Researcher: Which two sequences do we start from?

Modeller: The target is the small ribosomal subunit protein uS15 from an unclassified Elusimicrobiota bacterium, possibly one domain of it. The binder is a nanobody. Both are numbered sequentially along the chain, not by an antibody scheme.

Target, uS15: MAITKEAKKTIIDEYRANPKDSGSSAVQIAILTRQIENLANHFKAASKDYASRQGLLKMVSRRKQLLNYLKKSSPERYQQIIQKLDLRK
Binder, starting nanobody: EVQLLESGGGLVQPGGSLRLSCAASGRTSGILSLAWFRQAPGKERELVSEILVGTIINYADSVKGRFTISRDNSKNTLYLQMNSLKPEDTAVYYCNAKVDGDTGIVDYWGQGTLVTVSS

Structure prediction before any mutation:
Amino acid sequence: MAITKEAKKTIIDEYRANPKDSGSSAVQIAILTRQIENLANHFKAASKDYASRQGLLKMVSRRKQLLNYLKKSSPERYQQIIQKLDLRK
Amino acid sequence: EVQLLESGGGLVQPGGSLRLSCAASGRTSGILSLAWFRQAPGKERELVSEILVGTIINYADSVKGRFTISRDNSKNTLYLQMNSLKPEDTAVYYCNAKVDGDTGIVDYWGQGTLVTVSS
Repeated sequence: MAITKEAKKTIIDEYRANPKDSGSSAVQIAILTRQIENLANHFKAASKDYASRQGLLKMVSRRKQLLNYLKKSSPERYQQIIQKLDLRK
Repeated sequence: EVQLLESGGGLVQPGGSLRLSCAASGRTSGILSLAWFRQAPGKERELVSEILVGTIINYADSVKGRFTISRDNSKNTLYLQMNSLKPEDTAVYYCNAKVDGDTGIVDYWGQGTLVTVSS
């Protein structure tokens, strides 16, 4: 696992805004962003690790899906998350 | 749904340079990675260089320091700058895109562009 339980809890507490859906999407986006960063750094040291390459692509695909959902459902929250996580538009 | 068109191949002397281009069209917003592969006569297709998720760049050991991959997002074009070319670089060079499709990640390939490095 590329992320600790403590880091995950901190992200959940920080990004939770609505217990139903919008907060869940933002939380998942933030967790995936951290996992992507960790895996990207790992991949620089182990560039021929095929399993890590596929995992990275799947995480990025899932984050994009959640971002697209959030952009449509809560544009203000989407902008807040993009800025907070330093993600490109 | 994504079409890839390579260009820029040709005949060049050892030590020379070429710049390959790969124009992507279609549903390009779903592209997760772009890569250059090559296939020399009698050999299997091998990875030359890739851009994973827009930020991670890898090179095959045999081309590191000589080749540079880059991307122009405004033109949806992938480039490969090849310097200090060697006869061993002679191959058909293919552009590859991994695209986030409706049912999973799908590979798309171009038709290839021939690079010949010969005295």

Researcher: Which part of the target matters here?

Modeller: A mostly helical surface. Its helices contribute I36, A40, F43, K44, Y50, R53, Q54, L56, L57, K58, V60, S61, K64 and Q65, and a loop adds S47 and K48. Greasy side chains sit among positively charged ones. The structures come from modelling, and so does every verdict on binding: these are predictions, not measurements. For the starting nanobody, the model can't settle on a reliable placement.

Researcher: Take the first candidate, L32Q in CDR1 with G54R in CDR2. Does this variant retain less affinity for the target than the parent sequence?

Modeller: Yes, it is predicted to retain less, so the parent sequence stays. Neither version has a trustworthy pose, so no contacts can explain the drop. In general terms, L32Q swaps a greasy side chain for a polar one, and G54R adds a long positive one.

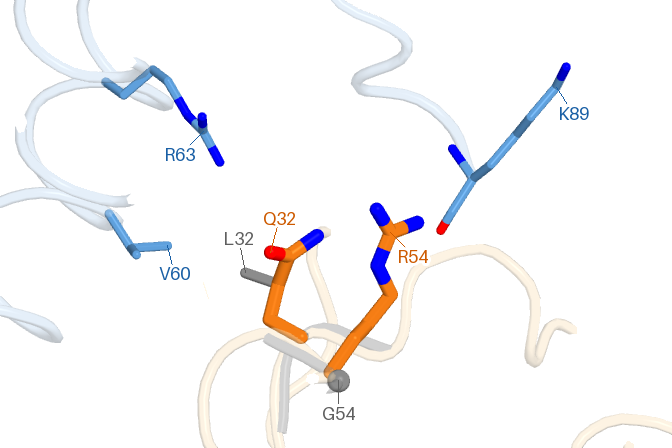
L32Q and G54R, with the old side chains in gray, the new ones in orange and target residues V60, R63 and K89 in blue; the old binder is laid onto the new pose. Here and below, any dashes link polar atoms that lie close in one sampled model; the description keeps to bonds found in a majority of the models.

Researcher: Next, L52I and N58F, both in CDR2. What's the binding outcome?

Modeller: A predicted improvement, and this becomes the parent sequence. A pose can now be read. The binder's I52 rests against the target's L56, L57 and V60, while F58 lies against F43 and L56. Swapping polar asparagine for a large aromatic plausibly suits that greasy surface, though the two mutations can't be credited separately.

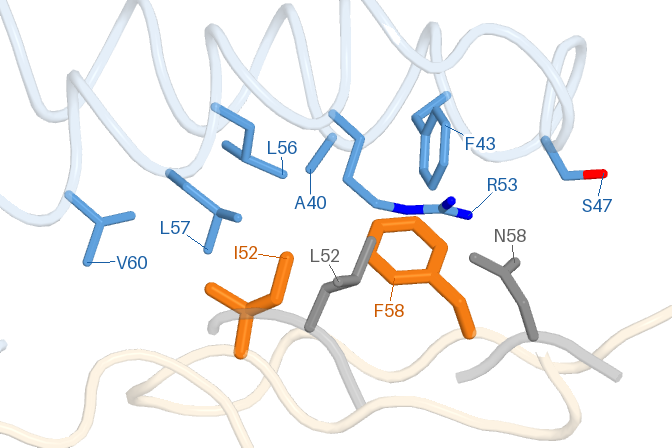
L52I and N58F beside target residues F43, L56, L57 and V60.

Researcher: How does I56F in CDR2, with D100L and I105L in CDR3, look for binding?

Modeller: Unremarkable, with predicted binding about unchanged; the parent sequence stays. The pose shifts. At 56, contact moves from the target's A40 to F43. D100 had a hydrogen bond to S61, whereas L100 packs against K64 and Q65. Residue 105 stays on L57. Elsewhere, the binder's L32 gains K64, T55 gains I36, and F58 trades L56 for Y50, but S29 loses its backbone hydrogen bond to K64. Gains and losses may roughly cancel.

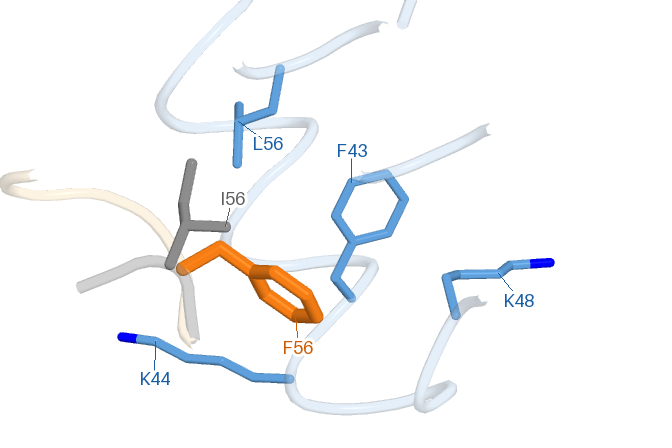
I56F near target residues F43, K44, K48 and L56, with the old binder laid onto the new pose.

Researcher: I would be grateful to learn whether the V53L, I56L, F58N and I105A variant is expected to keep, gain or lose binding to the target. The first three are in CDR2, the last in CDR3.

Modeller: Likely to lose binding, by a large margin, so the parent sequence stays. In the parent, V53 touches the target's V60, I56 touches A40, F58 covers F43 and L56, and I105 meets L57. The variant has no dependable pose to compare. F58N and I105A both remove greasy bulk, which may contribute, but four mutations came together.

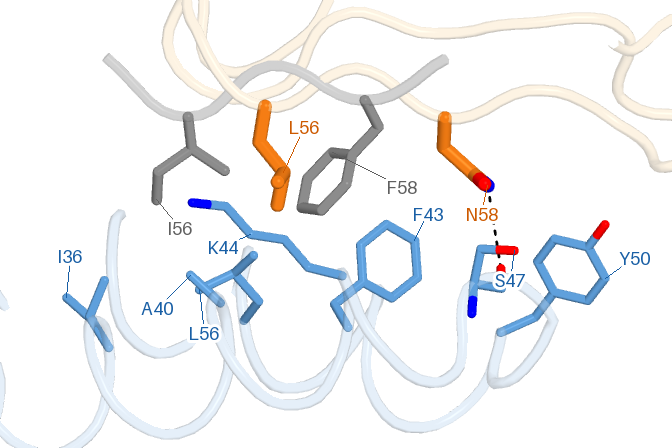
I56L and F58N near target residues I36, A40, F43 and L56.

Researcher: In the computational model, do L32S and S33E in CDR1, with D100Q in CDR3, tighten or loosen the complex with the target?

Modeller: They loosen it greatly, and the parent sequence is kept. Before the change, L32 packs on the target's S61, S33 only grazes L57, and D100 hydrogen-bonds to S61. Afterwards the placement is unreliable, so the contacts can't show which mutation does the harm.

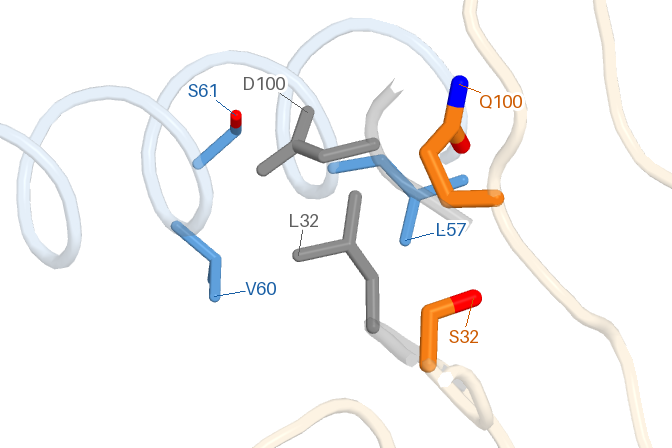
L32S and D100Q near target residues L57, V60 and S61.

Researcher: Now I105L alone, in CDR3. Does it retain less affinity for the target than the parent sequence?

Modeller: No, it is predicted to hold more, and it becomes the parent sequence. I105 packs on the target's L57; L105 reaches both L57 and K58. The binder's F37 also gains R53, L47 gains F43, and E46 forms a salt bridge with K48. Leucine is the same size as isoleucine but branches differently, which may fit better here. As a single mutation, it earns the predicted gain itself.

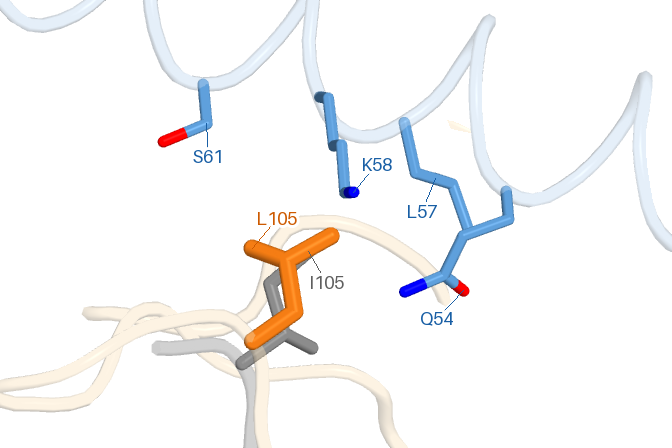
I105L near target residues Q54, L57, K58 and S61.

Researcher: S33A in CDR1, E50V in CDR2 and D100S in CDR3: what's the binding outcome?

Modeller: A large predicted reduction; the parent sequence stays. Its E50 packs on the target's R53 and forms a salt bridge with it, a pairing that uncharged valine can't make. S33 has only slight contact with R53 and L57, and D100 hydrogen-bonds to S61. The variant's own pose is too uncertain to read, so losing the negative charge is only a plausible part of the cause.

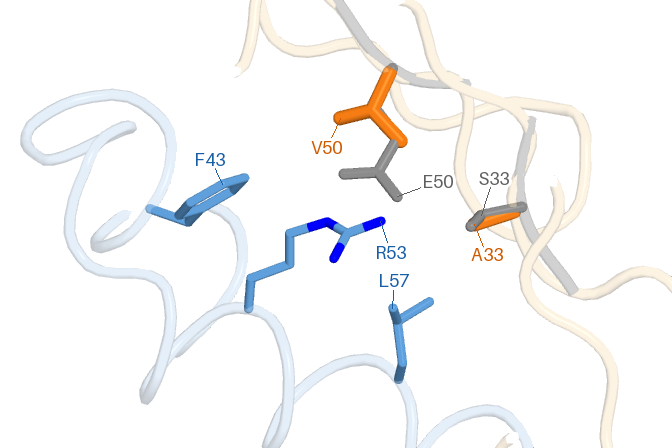
E50V and S33A near target residues F43, R53 and L57, with the variant laid onto the parent's pose.

Researcher: How do G30L and L32I in CDR1, with N96L and L105N in CDR3, look for binding?

Modeller: Poor; predicted binding deteriorates sharply, and the parent sequence stays. There, G30 just reaches the target's K64, L32 packs on S61, N96 hydrogen-bonds to R53, and L105 covers L57 and K58. N96L removes a polar partner for R53, and L105N puts a polar group by L57. Either could hurt, but the new contacts are unresolved.

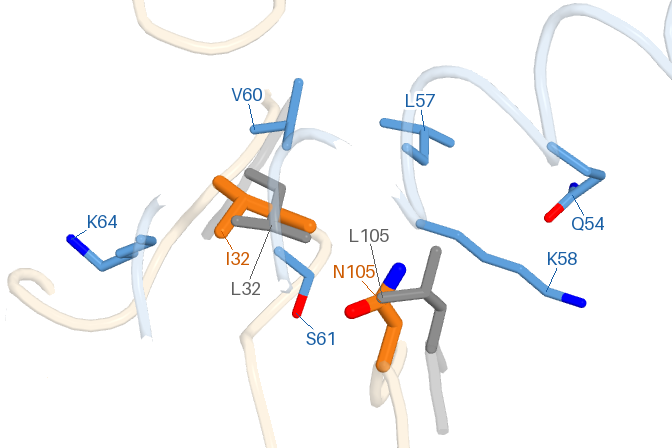
L32I and L105N near target residues L57, K58, S61 and K64.

Researcher: I would be grateful to learn whether A35T in CDR1 with E50L, I56P and F58H in CDR2 is expected to keep, gain or lose binding to the target.

Modeller: Likely to lose much of it, so the parent sequence stays. A35 has no lasting target contact, and I56 makes only light ones with I36 and A40. The other two do more: E50 pairs with R53, and F58 now covers A40, F43, K44 and L56. Leucine can't replace E50's charge, and histidine is more polar than phenylalanine. With no credible pose for the variant, that remains an inference.

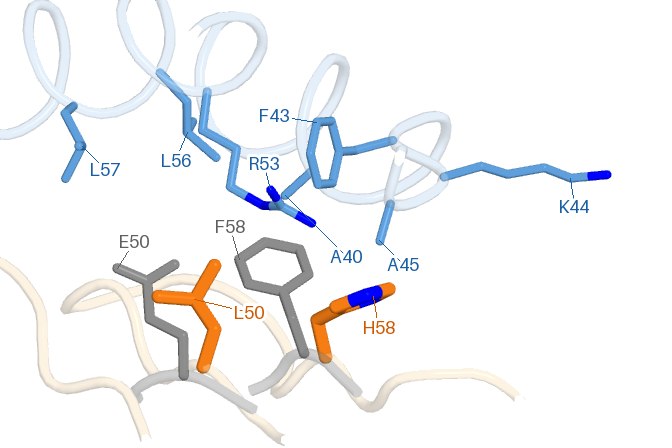
F58H and E50L near target residues A40, F43, R53 and L56.

Researcher: In the computational model, do I56L and F58N in CDR2, with D100E in CDR3, tighten or loosen the complex with the target?

Modeller: They loosen it, again by a lot; the parent sequence is retained. F58's broad contact with the target's A40, F43, K44 and L56 is the largest at stake, and asparagine is smaller and polar. I56 has only light contact with I36 and A40, while D100 hydrogen-bonds to S61. The model can't place the variant firmly, so the mutations can't be separated.

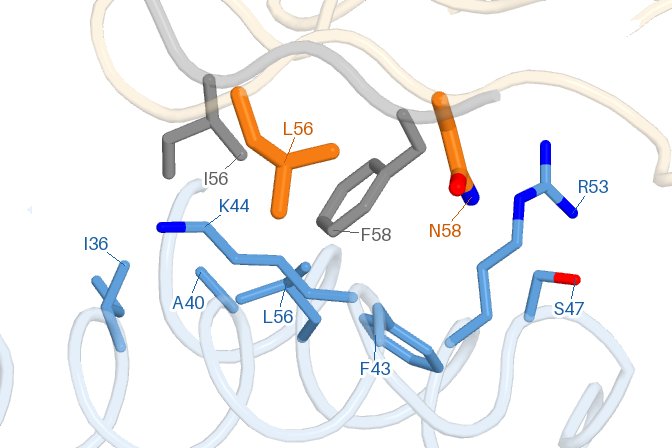
F58N and I56L near target residues I36, A40, F43 and L56.

Researcher: G30N in CDR1, G54S in CDR2, and K98A and D107N in CDR3. Does this variant retain less affinity for the target than the parent sequence?

Modeller: No, it is predicted to hold more, and it becomes the parent sequence. K98 hydrogen-bonds to the target's Q54 and packs on L57, but its positive charge sits close to that of R53. A98 gives up most of this contact and also the repulsion, which may be a net benefit. The rest changes little: N30 still skims K64, S54 comes near K89, and N107 comes near R53. F37 loses its packing on R53. The gain belongs to the set.

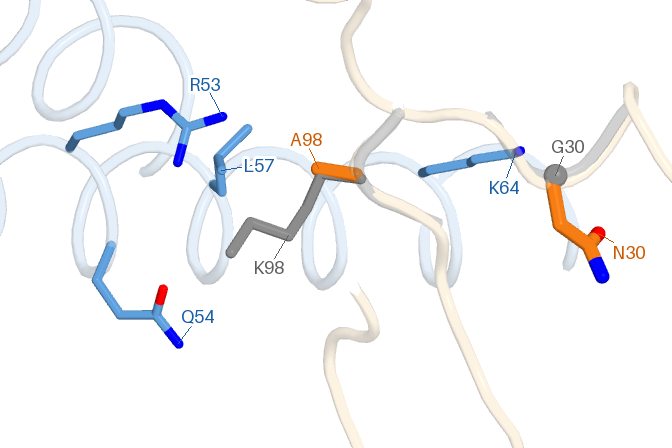
K98A and G30N near target residues R53, Q54, L57 and K64.

Researcher: Two aromatics in CDR2, E50F and I56Y: what's the binding outcome?

Modeller: A large predicted reduction, so the parent sequence stays, despite some new contacts. F50 packs on the target's F43 and L56, and Y56 packs on I36, E37 and A40 while its side chain hydrogen-bonds to E37's backbone. Against that, E50's salt bridge with R53 is gone, F58 loses A40 and L56, and S29 loses its backbone hydrogen bond to K64. The new packing apparently doesn't compensate.

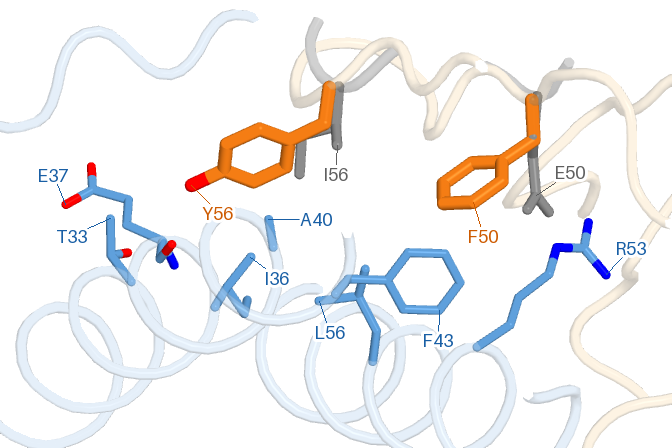
E50F and I56Y near target residues I36, E37, A40, F43 and R53.

Researcher: How do N30W in CDR1, E50Y and F58M in CDR2, and D100T in CDR3 look for binding?

Modeller: Poor; predicted binding deteriorates, and the parent sequence stays. W30 packs on the target's K64, and T100 keeps the hydrogen bond to S61. Y50 still packs on R53 and hydrogen-bonds to S52, but has no charge to pair with R53. M58 keeps F43 and K44 and adds K48, yet misses A40 and L56. S33 and I56 gain contacts, while S29 and L47 lose some. The lost charge pairing may weigh most, though nothing here isolates it.

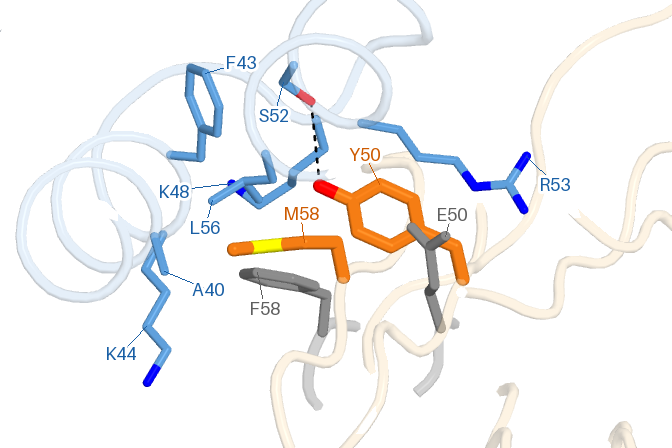
F58M and E50Y near target residues F43, K44, K48, S52 and R53.

Researcher: I would be grateful to learn whether F58N in CDR2, with D100E and G104R in CDR3, is expected to keep, gain or lose binding to the target.

Modeller: Likely to lose binding; the parent sequence stays. N58 touches only the target's F43, where F58 also covers A40, K44 and L56. E100 hydrogen-bonds to Q65 instead of S61, and residue 104 has no lasting contact either way. I56 gains A40, but N96 loses its hydrogen bond to R53. The smaller, polar N58 plausibly leaves greasy surface uncovered.

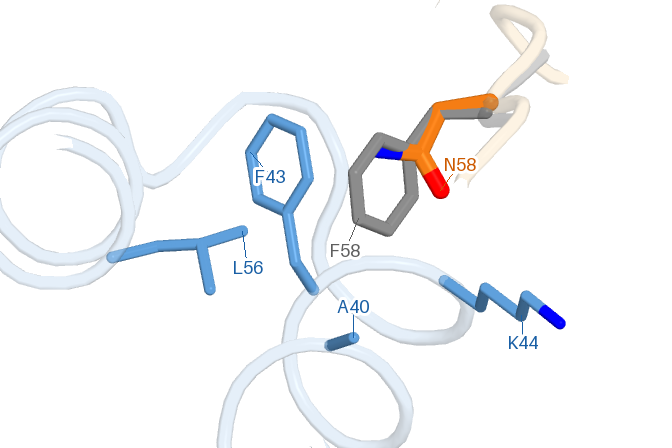
F58N near target residues A40, F43, K44 and L56.

Researcher: E50G alone, in CDR2: in the computational model, does it tighten or loosen the complex with the target?

Modeller: It loosens the complex, so the parent sequence stays. G50 has no side chain to hold the target's R53, and both the packing and the salt bridge vanish. S33 gains a hydrogen bond to R53 and packing on L57, and L47 gains K48. But L47 loses Y50, and I52 loses V60. With no other mutation present, the predicted loss can be assigned to position 50.

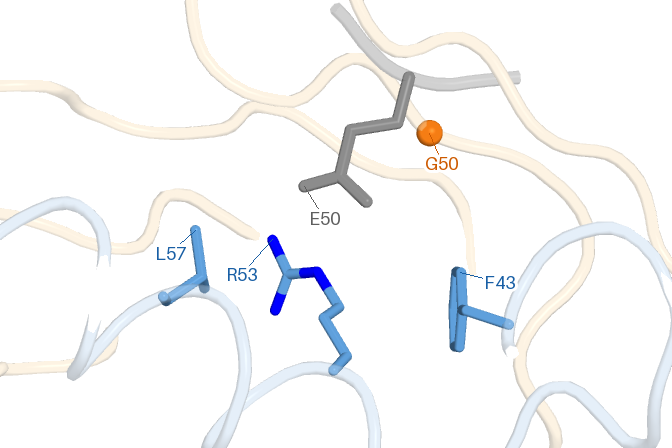
E50G near target residues F43, R53 and L57.

Researcher: F58N in CDR2 and L105A in CDR3. Does this variant retain less affinity for the target than the parent sequence?

Modeller: Yes, far less by prediction, and the parent sequence stays. N58 keeps only the target's F43, and A105 loses L57 altogether. S33 gains a hydrogen bond to R53 while N96 loses one. Both mutations shrink greasy side chains, so reduced packing is a reasonable inference for the pair.

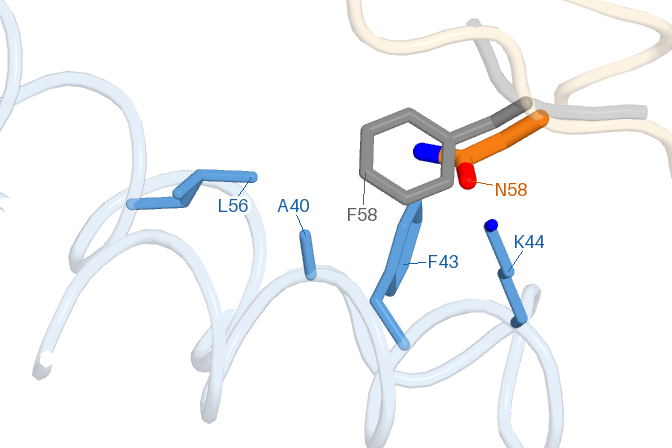
F58N near target residues A40, F43, K44 and L56.

Researcher: N30G in CDR1, I56L and F58N in CDR2, and L105A in CDR3: what's the binding outcome?

Modeller: A large predicted reduction; the parent sequence stays. G30 and L56 make the same light contacts as before, with the target's K64 and with I36 and A40. A105 still meets L57, but N58 only brushes A40. E50 no longer packs on R53, and L47 loses Y50, while S33, R45 and E46 pick up contacts. The shrunken contact at 58 is the clearest local loss, though not proof of cause.

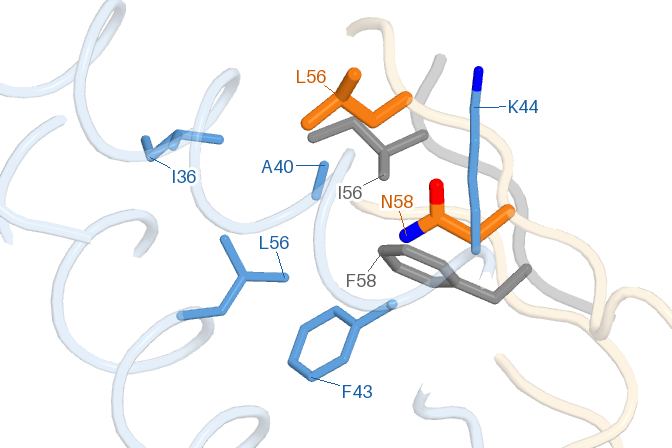
F58N and I56L near target residues I36, A40, F43 and L56.

Researcher: How do V53T and I56L in CDR2, with D100G in CDR3, look for binding?

Modeller: Promising: predicted binding improves, and this becomes the parent sequence. T53 still packs on the target's V60, and L56 settles more firmly on A40. G100 gives up the hydrogen bond to S61 and only just touches it. The contacts don't fully explain the gain, but they suggest that bond is dispensable in this setting.

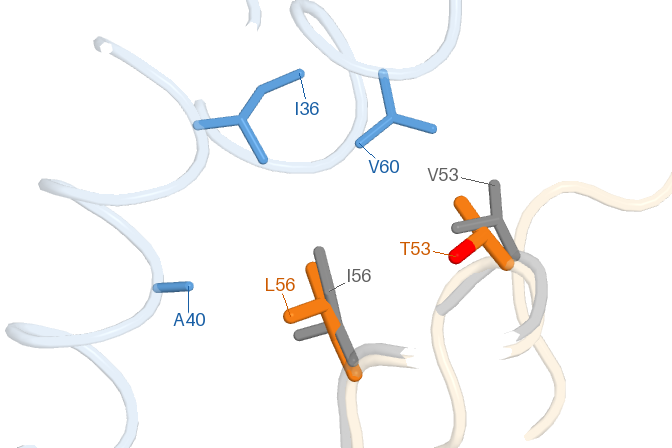
I56L and V53T near target residues I36, A40 and V60.

Researcher: I would be grateful to learn whether F58Y in CDR2, with A98F and L105F in CDR3, is expected to keep, gain or lose binding to the target.

Modeller: Likely to lose a great deal of it, so the parent sequence stays. Y58 gains a hydrogen bond to the target's S47 and packs on S47 and F43, but drops A40, K44 and L56. F98 packs on L57, and F105 moves off L57 to K58 and S61. Larger aromatics in CDR3 may crowd this surface, but the three effects can't be separated.

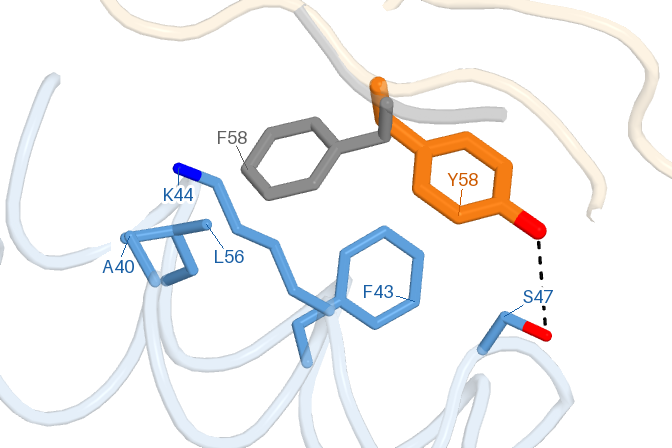
F58Y near target residues A40, F43, K44, S47 and L56.

Researcher: Which sequence is the overall best?

Modeller: The one carrying V53T, I56L and D100G on top of the earlier gains. It is predicted to bind far better than the starting nanobody, with moderate confidence in its interface.

Final nanobody: EVQLLESGGGLVQPGGSLRLSCAASGRTSNILSLAWFRQAPGKERELVSEIITSTLIFYADSVKGRFTISRDNSKNTLYLQMNSLKPEDTAVYYCNAAVGGDTGLVNYWGQGTLVTVSS

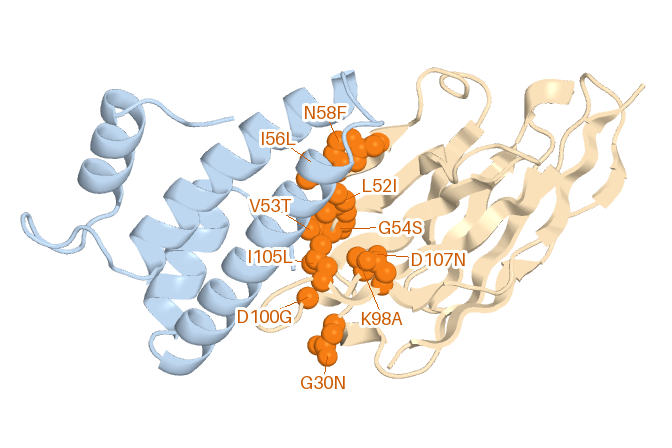
The whole final complex, with the target in pale blue, the binder in pale orange and the side chains that differ from the start as orange spheres.

Researcher: What does this target want from a binder?

Modeller: The predictions favor a greasy CDR2 with one negative charge. At 58, phenylalanine covers the target's A40, F43, K44 and L56; every variant replacing it with asparagine, histidine, methionine or tyrosine is predicted to be worse, though always alongside other mutations. I52 fills in against L56, L57 and V60. At 50, keep glutamate for R53: glycine alone weakens predicted binding, and valine, leucine, phenylalanine and tyrosine all appear in losing sets.

In CDR3, leucine at 105 suits L57 and K58. It beats isoleucine on its own, while alanine, asparagine and phenylalanine occur only in losing sets. N96 offers R53 a hydrogen bond. Near R53, avoid a positive charge at 98; small alanine appears in a winning set, bulky phenylalanine in a losing one.

Other positions are less certain. L32 packs on S61, and its replacements all sit in losing sets. Position 56 accepts leucine, but tyrosine and proline come with large losses. Threonine works at 53 and glycine at 100, each within a set. Above all, new contacts don't guarantee a gain: the predictions favor keeping the F58 packing and the E50–R53 pairing before adding anything else.